Biochemist: The target is an Asaia protein of the lysozyme inhibitor LprI family, possibly just one domain: MKKIVRQFAIAVLCGISPCAHAQRMNEDEPLMAACRSQDGQMGQAGTYDCFEKVRRQEDAALNRDYQRIITLFQRSDQPRLNDRDALRQAERAWLVYRDQLCHAEYGLYDGGTAGPLEHVACLAALTRRHHEDLLAGYGWLLTKFEVP

The starting design is a 75-residue minibinder: MSEILKILSELPDFHNVDGWSDEELRDAIRKLAAVPGQSAESVEAVYRSGGRGAANIPSFGLALRLFDELERRAA

This is the structural model for those sequences.
């Protein structure tokens, strides 16, 4: 309740910058904000390259932790191949979901010069969110069973 | 959409593309380029331009993963 009321007040004061969190994926703002703060020095092409670096970092982080979990499921002393296969199927479906959602969302900005930036931001944000979801569901396996 | 899922079902685990051969990576890119509405030239051009035109490539996030790995190997 207090958070919602405070957000309304900020939106009224900002008028021009729509506190339209609907334009940005909520959880990617800190990393993308750093890129946006340097836009005057990098130009729009440089800002895109900065966003693309974030996307690559989020993708690598997801893939790394996914492979760690898959490796645990494939251990010969305690194989869990049905759990492995279920996770693989979920990840394949999520990849298609991410790409299709970002494609569909980008279509709303058809012809806009911000389209490429918003598309890469969408990919990065959904990838980070999925990585958080993966760890929320499976991360305890890494803490409990993985040995350095 | 169903074509992309069909392609993914025919590939090794896409989350470990770092373990694929160069031929497997290029074959996957060719398969994605064969999705209706795309071509090998259009997908690679969008990748090389830093994503200009990505809205015309619904599978672009997947293609990025494949091209990123090829570039990592070339470095």
């Amino acid at each position: 309740m207090k958070k919602i009321v405070r957000q309304f007040a900020i939106a009224v004061l900002c008028g021009i910058s729509p506190c339209a969190h609907a334009q940005r994926m909520n959880e990617d703002e800190p990393l993308m904000a750093a890129c946006r703060s340097q836009d005057g020095q990098m130009g729009q092409a440089g800002t895109y390259d900065c966003f693309e670096k974030v996307r690559r970092q989020e993708d690598a982080a997801l893939n790394r932790d996914y492979q760690r979990i898959i490796t645990l499921f494939q251990r010969s002393d305690q194989p869990r191949l049905n759990d492995r296969d279920a996770l693989r199927q979920a990840e394949r479906a999520w990849l298609v979901y991410r790409d299709q959602l970002c494609h569909a969302e980008y279509g709303l900005y058809d012809g806009g010069t911000a389209g490429p930036l918003e598309h890469v931001a969408c990919l990065a944000a959904l990838t980070r969110r999925h990585h958080e979801d993966l760890l929320a569901g499976y991360g305890w396996l890494l803490t409990k069973f993985e040995v350095p | 959409m169903s074509e992309i899922l069909k392609i993914l079902s025919e590939l090794p685990d896409f989350h470990n593309v770092d373990g694929w051969s160069d031929e497997e990576l290029r074959d996957a890119i060719r398969k994605l380029a064969a999705v209706p509405g795309q071509s090998a030239e259009s997908v690679e051009a969008v990748y090389r331009s830093g994503g200009r035109g990505a809205a015309n490539i619904p599978s672009f996030g997947l293609a990025l993963r494949l091209f990123d790995e090829l570039e990592r190997r070339a470095a």

How does it sit?

Structural biologist: Against the target's helices. Its first helix rests on target Val96, the following loop reaches target Tyr66 and Arg92, and a later loop and the fourth helix span target Tyr48, Arg55, Asp99 and His103. All structures and binding effects here are computed, not measured. Each variant builds on, and is compared with, the best design so far.

Biochemist: What does Ser59Lys do? That loop serine grazes target Asp99.

Structural biologist: It is inferior by the score, with no reliable pose. Lysine could complement the aspartate, but may be too long here.

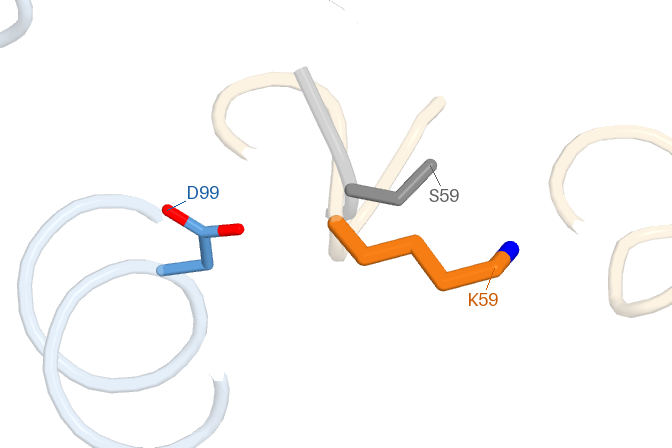
Ser59Lys beside target Asp99, with the old side chain gray, the new one orange and target residues blue. Dashes in these pictures mark polar contacts in a single prediction; the text counts only contacts that most of the models share.

Biochemist: And Pro58Tyr with Leu64Met? The loop proline rests on target His103, the fourth-helix leucine on target Arg55.

Structural biologist: The pair scores as inferior, and its placement is uncertain. Losing proline may loosen the loop, though neither change is isolated.

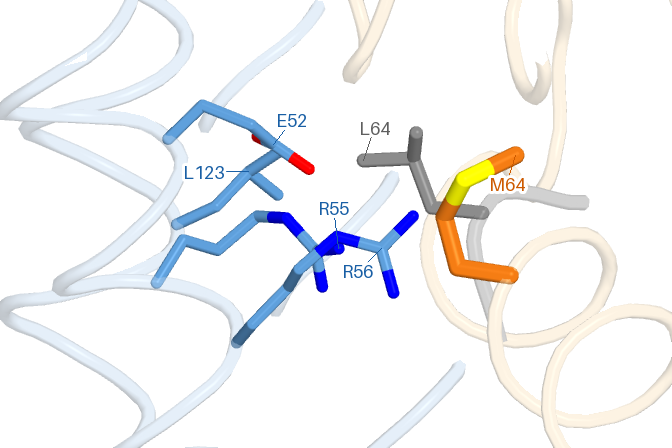
Leu64Met near target Glu52, Arg55, Arg56 and Leu123.

Biochemist: What about Ser9Leu, Asp13Trp and Leu64Pro? First-helix Ser9 brushes target Arg92, loop Asp13 forms a salt bridge with target Arg88, and Leu64 meets target Arg55.

Structural biologist: Inferior by the score, without a dependable pose. Tryptophan cannot make that bridge, and proline could distort the fourth helix.

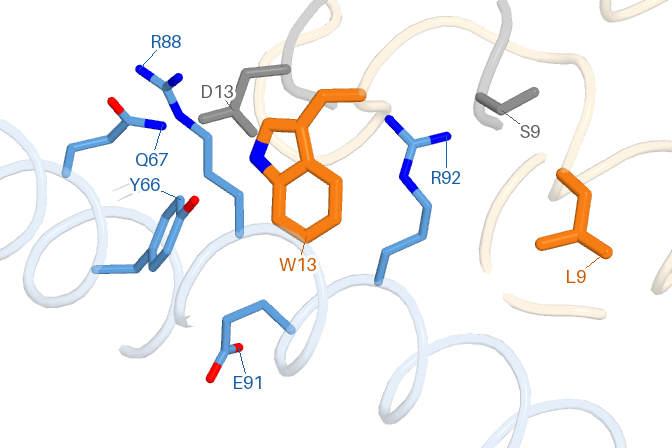
Asp13Trp and Ser9Leu near target Tyr66, Arg88 and Arg92.

Biochemist: Suppose Asp13Tyr alone replaces the partner of target Arg88?

Structural biologist: That too is inferior, with no trustworthy placement. The position seems to prefer a small, acidic side chain to an aromatic ring.

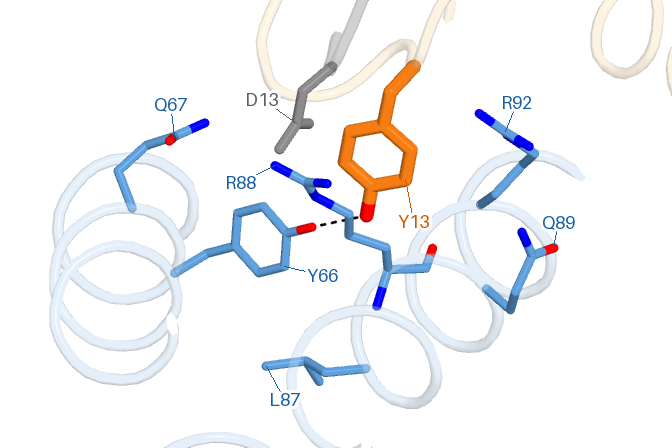
Asp13Tyr near target Tyr66, Arg88 and Arg92.

Biochemist: Take Leu11Met, Phe14Leu and Asn16Leu, in that same loop. Leu11's backbone hydrogen-bonds to target Arg92, Phe14 contacts target Leu95, and Asn16 contacts target Gln67.

Structural biologist: The score is about level, so they are not kept. Met11 retains the backbone bond, Leu14 only skims target Leu95, and Leu16 lies against target Tyr66 and Gln67. Gains and losses may cancel.

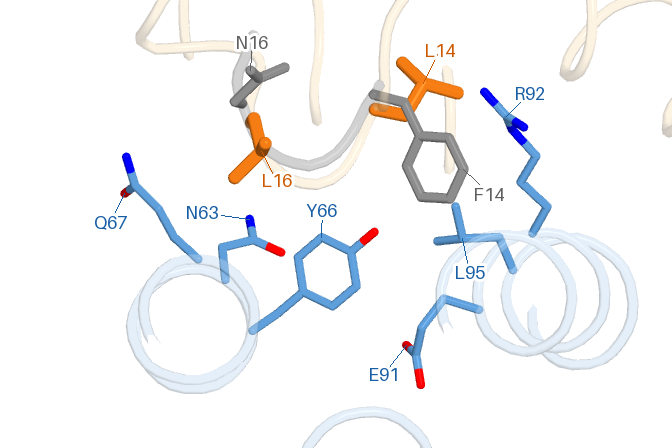
Asn16Leu and Phe14Leu near target Tyr66, Gln67 and Leu95.

Biochemist: How about Phe14Lys, Asn16Ser and Asp68Ser? Besides those loop contacts with target Leu95 and Gln67, fourth-helix Asp68 pairs with target Arg55 and Arg56, though near acidic Glu52.

Structural biologist: By the score this is inferior, and the pose is unresolved. Removing salt bridges or putting charge beside a leucine could each hurt.

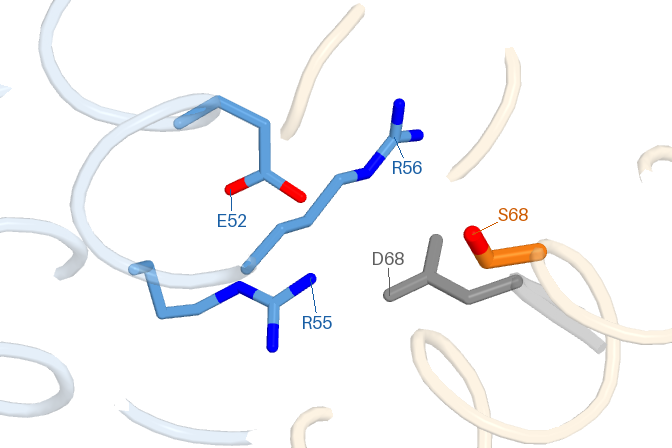
Asp68Ser, overlaid on the earlier design's pose, near target Glu52, Arg55 and Arg56.

Biochemist: And Asp13Tyr, His15Asn and Gly50Met, all in loops? Asp13 pairs with target Arg88. His15 nestles against target Leu62 and Tyr66, hydrogen-bonding to target Asn63 and Glu91. Gly50's backbone bonds to target Tyr48.

Structural biologist: The variant is inferior, with no convincing pose. Asp13Tyr is already unfavorable alone, so the others cannot be judged.

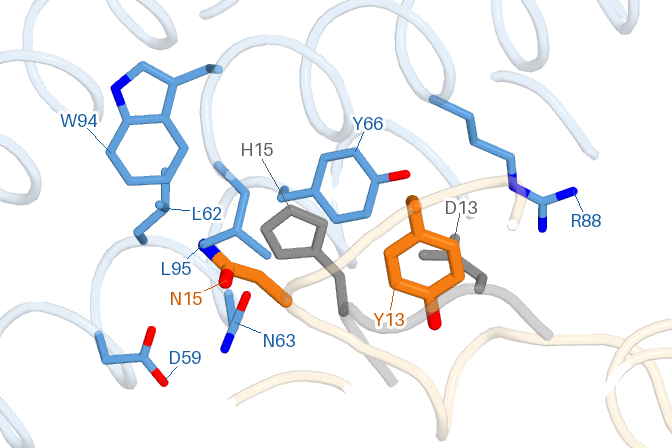
His15Asn and Asp13Tyr near target Asn63, Tyr66 and Arg88.

Biochemist: What of Ile4Leu, Gly61Ala and Arg65Glu? First-helix Ile4 touches target Val96. In the fourth helix, Gly61 skims target Arg98, Asp99 and Leu123, while Arg65 bonds to target Asp59 and Asn63, close to positive Arg98.

Structural biologist: They score as inferior and leave the placement in doubt. Glutamate might suit target Arg98, but would probably repel Asp59.

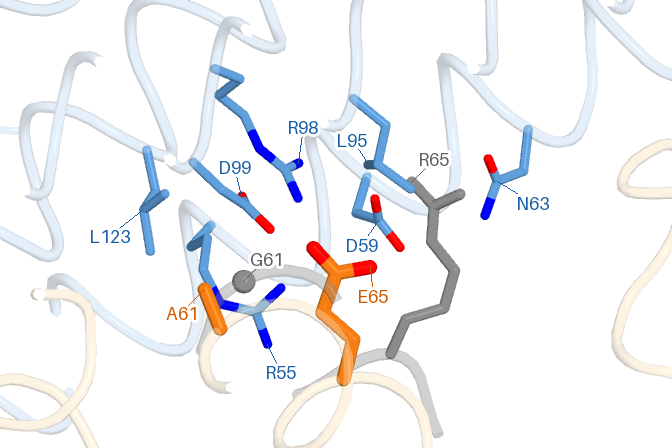
Arg65Glu and Gly61Ala, overlaid on the earlier design's pose, near target Asp59, Arg98 and Asp99.

Biochemist: Then Leu8Glu, Arg65Trp and Glu71Phe? Leu8's backbone bonds to target Arg92, Arg65 pairs with target Asp59, and fourth-helix Glu71 has no lasting contact.

Structural biologist: Inferior by the score, again without a credible pose. Losing the Arg65 salt bridge is one possible cause.

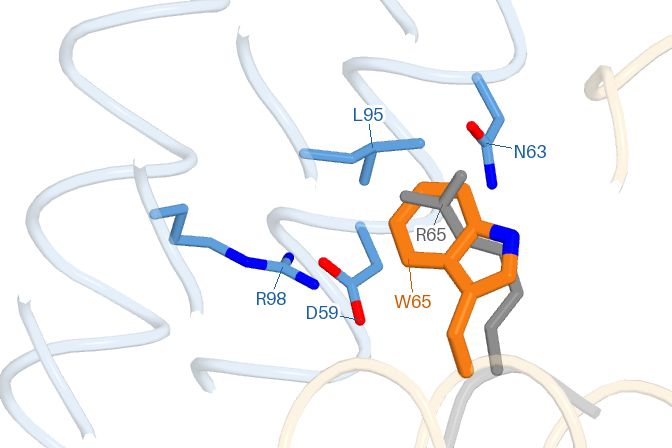
Arg65Trp near target Asp59, Asn63, Leu95 and Arg98.

Biochemist: What does Gly50Arg do, where only the backbone bonds to target Tyr48?

Structural biologist: It is superior by the score and becomes the best design so far. Arginine lies along target Ala45, Tyr48 and Asp49, forming a salt bridge with the aspartate. Its reach and charge probably exploit a patch glycine cannot, although binder Leu11 loses its backbone bond.

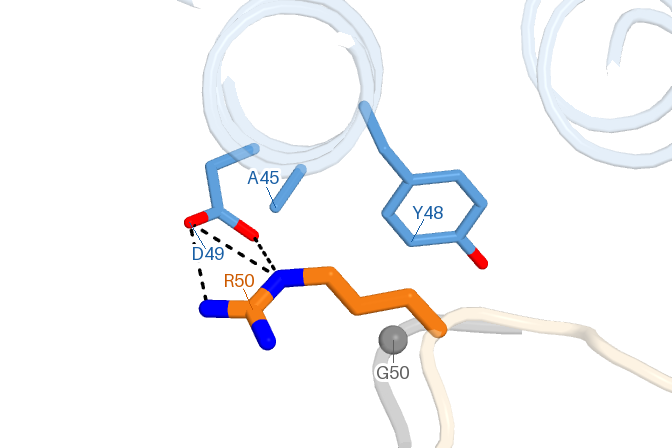
Gly50Arg beside target Ala45, Tyr48 and Asp49.

Biochemist: With Arg50 in place, what about Ala55Leu and Leu62Ala? Loop Ala55 touches target Tyr106 and bonds through its backbone to target His103. The binder's fourth-helix Leu62 rests on target Leu95, its backbone bonding to Asp99.

Structural biologist: The score marks this inferior. Leu55 holds no stable contact, and Ala62 keeps only the backbone bond. One may be too large, the other too small.

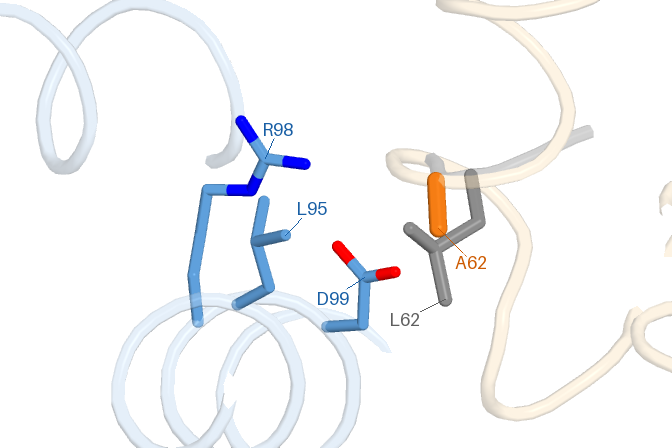
Leu62Ala near target Leu95, Arg98 and Asp99.

Biochemist: And Leu8Tyr, Arg50Lys and Ile57Ala? Leu8 leans on target Arg92, Arg50 holds the target's Asp49 patch, and loop Ile57 brushes target His103.

Structural biologist: Together they are inferior. Tyr8 gains target Leu95, Val96 and Asp99, but Lys50 loses the salt bridge, and Ala57 makes only glancing contacts. Positive charge alone may not suffice at position 50.

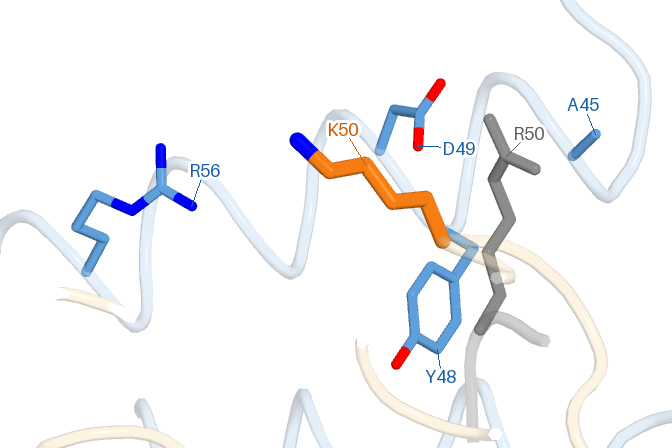
Arg50Lys near target Ala45, Tyr48 and Asp49.

Biochemist: How do Leu64Phe and Asp68Ala fare? Both old residues engage target Arg55, the aspartate through a salt bridge.

Structural biologist: They are inferior by the score. Phe64 reaches target Tyr48 instead, while Ala68 hardly meets the target. Weakening the hold on target Arg55 may be the cost.

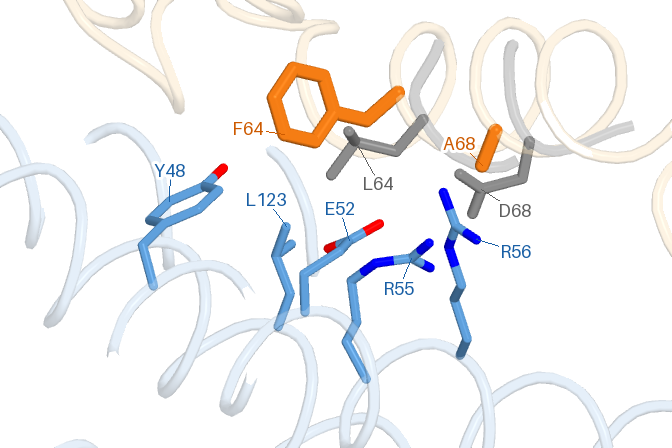
Leu64Phe and Asp68Ala near target Tyr48, Arg55 and Arg56.

Biochemist: What about Phe14Pro, Asn16Asp and Leu64Met? Phe14 now just grazes target Asn63 and Leu95, Asn16 has no persistent partner, and Leu64 contacts target Arg55.

Structural biologist: This variant is far superior by the score, and all three carry forward. Pro14 settles against target Arg92 and Leu95, Asp16 hydrogen-bonds to target Gln67, and Met64 only brushes target Glu52 and Arg55. Binder Arg50 loses some packing. Proline may stiffen the loop favorably, but no change can take sole credit.

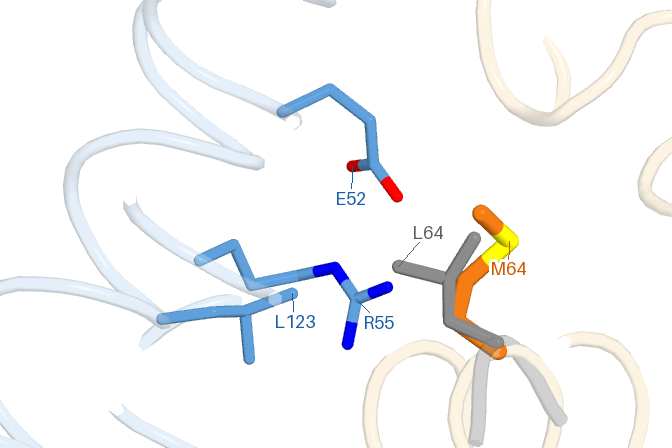
Leu64Met near target Glu52, Arg55 and Leu123.

Biochemist: And Ser9Gln with Arg52Gln? Ser9 skims target Arg92. The binder's loop Arg52 contacts target Tyr48 and pairs with target Asp49.

Structural biologist: The pair is superior by the score and is kept. Gln9 still skims target Arg92, and Gln52 just reaches target Pro116. Binder Arg50 regains target Ala45 and Tyr48, so perhaps the two arginines were competing, though the contacts don't settle it.

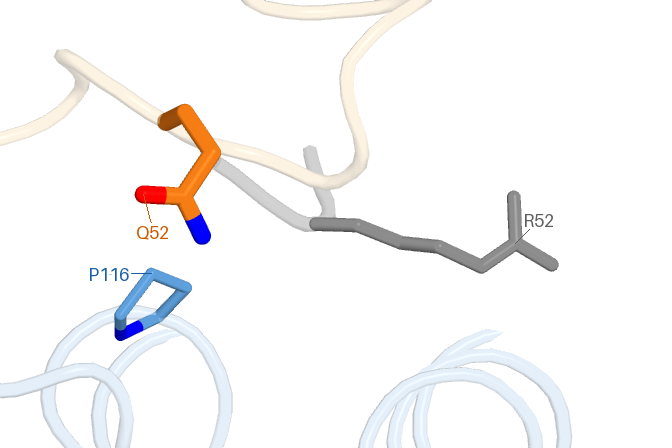
Arg52Gln near target Pro116, with the old binder overlaid on the new pose.

Biochemist: What of Ile57Leu, Leu62Ala and Met64Ile? Ile57 brushes target His103, binder Leu62 lies on target Leu95 and Asp99, and Met64 now rests on target Arg55.

Structural biologist: Far inferior by the score. Leu57 and Ile64 keep similar contacts, but Ala62 retains only its backbone bond, and the first helix loses contacts with target Arg92 and Val96. Trimming binder Leu62 may leave a gap.

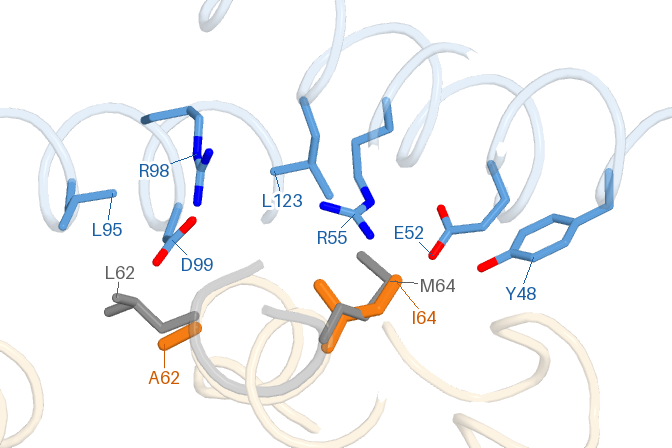
Met64Ile and Leu62Ala near target Arg55, Leu95 and Asp99.

Biochemist: And Arg50Trp with Gly61Ala? Arg50 engages target Ala45, Tyr48 and Asp49, and Gly61's backbone bonds to target Asp99.

Structural biologist: The score makes this far inferior, with no reliable pose. Tryptophan forfeits the salt bridge, and alanine may crowd a close backbone approach.

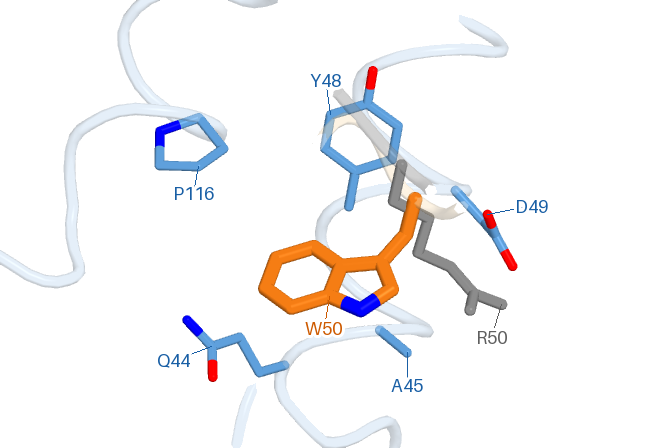
Arg50Trp near target Ala45, Tyr48 and Asp49.

Biochemist: Which design is best overall?

Structural biologist: The one carrying Ser9Gln, Phe14Pro, Asn16Asp, Gly50Arg, Arg52Gln and Leu64Met. It is far superior to the start by the score, with a confidently predicted interface: MSEILKILQELPDPHDVDGWSDEELRDAIRKLAAVPGQSAESVEAVYRSRGQGAANIPSFGLAMRLFDELERRAA

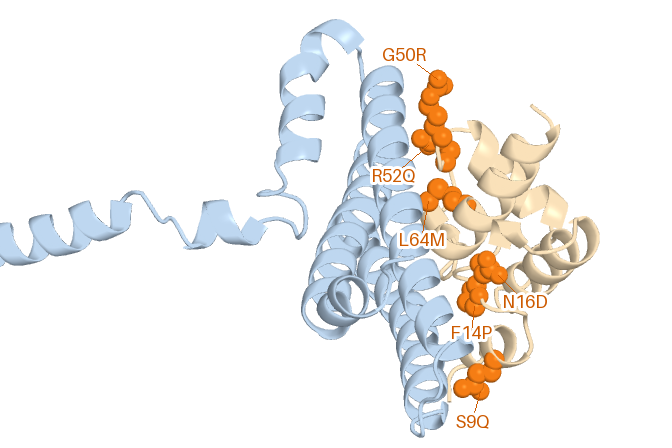
The final complex, with the target pale blue, the binder pale orange and side chains differing from the start as orange spheres.

Biochemist: So what does this target want from a binder?

Structural biologist: The predictions favor hydrophobic side chains at binder positions 4, 5, 8 and 62, covering target Arg92, Leu95 and Val96. They favor a loop with Asp13 bonding to target Tyr66, Pro14 against target Leu95, His15 bonding to target Asn63 and Glu91, and Asp16 reaching target Gln67. They also favor complementary charges: Arg50 for target Asp49, Arg65 for target Asp59, and Asp68 for target Arg55.

They disfavor tyrosine at binder position 13 and lysine at 59. More tentatively, since these changes come in groups, they argue against enlarging binder Ala55 or Gly61, shrinking binder Leu62, or replacing those three charged residues.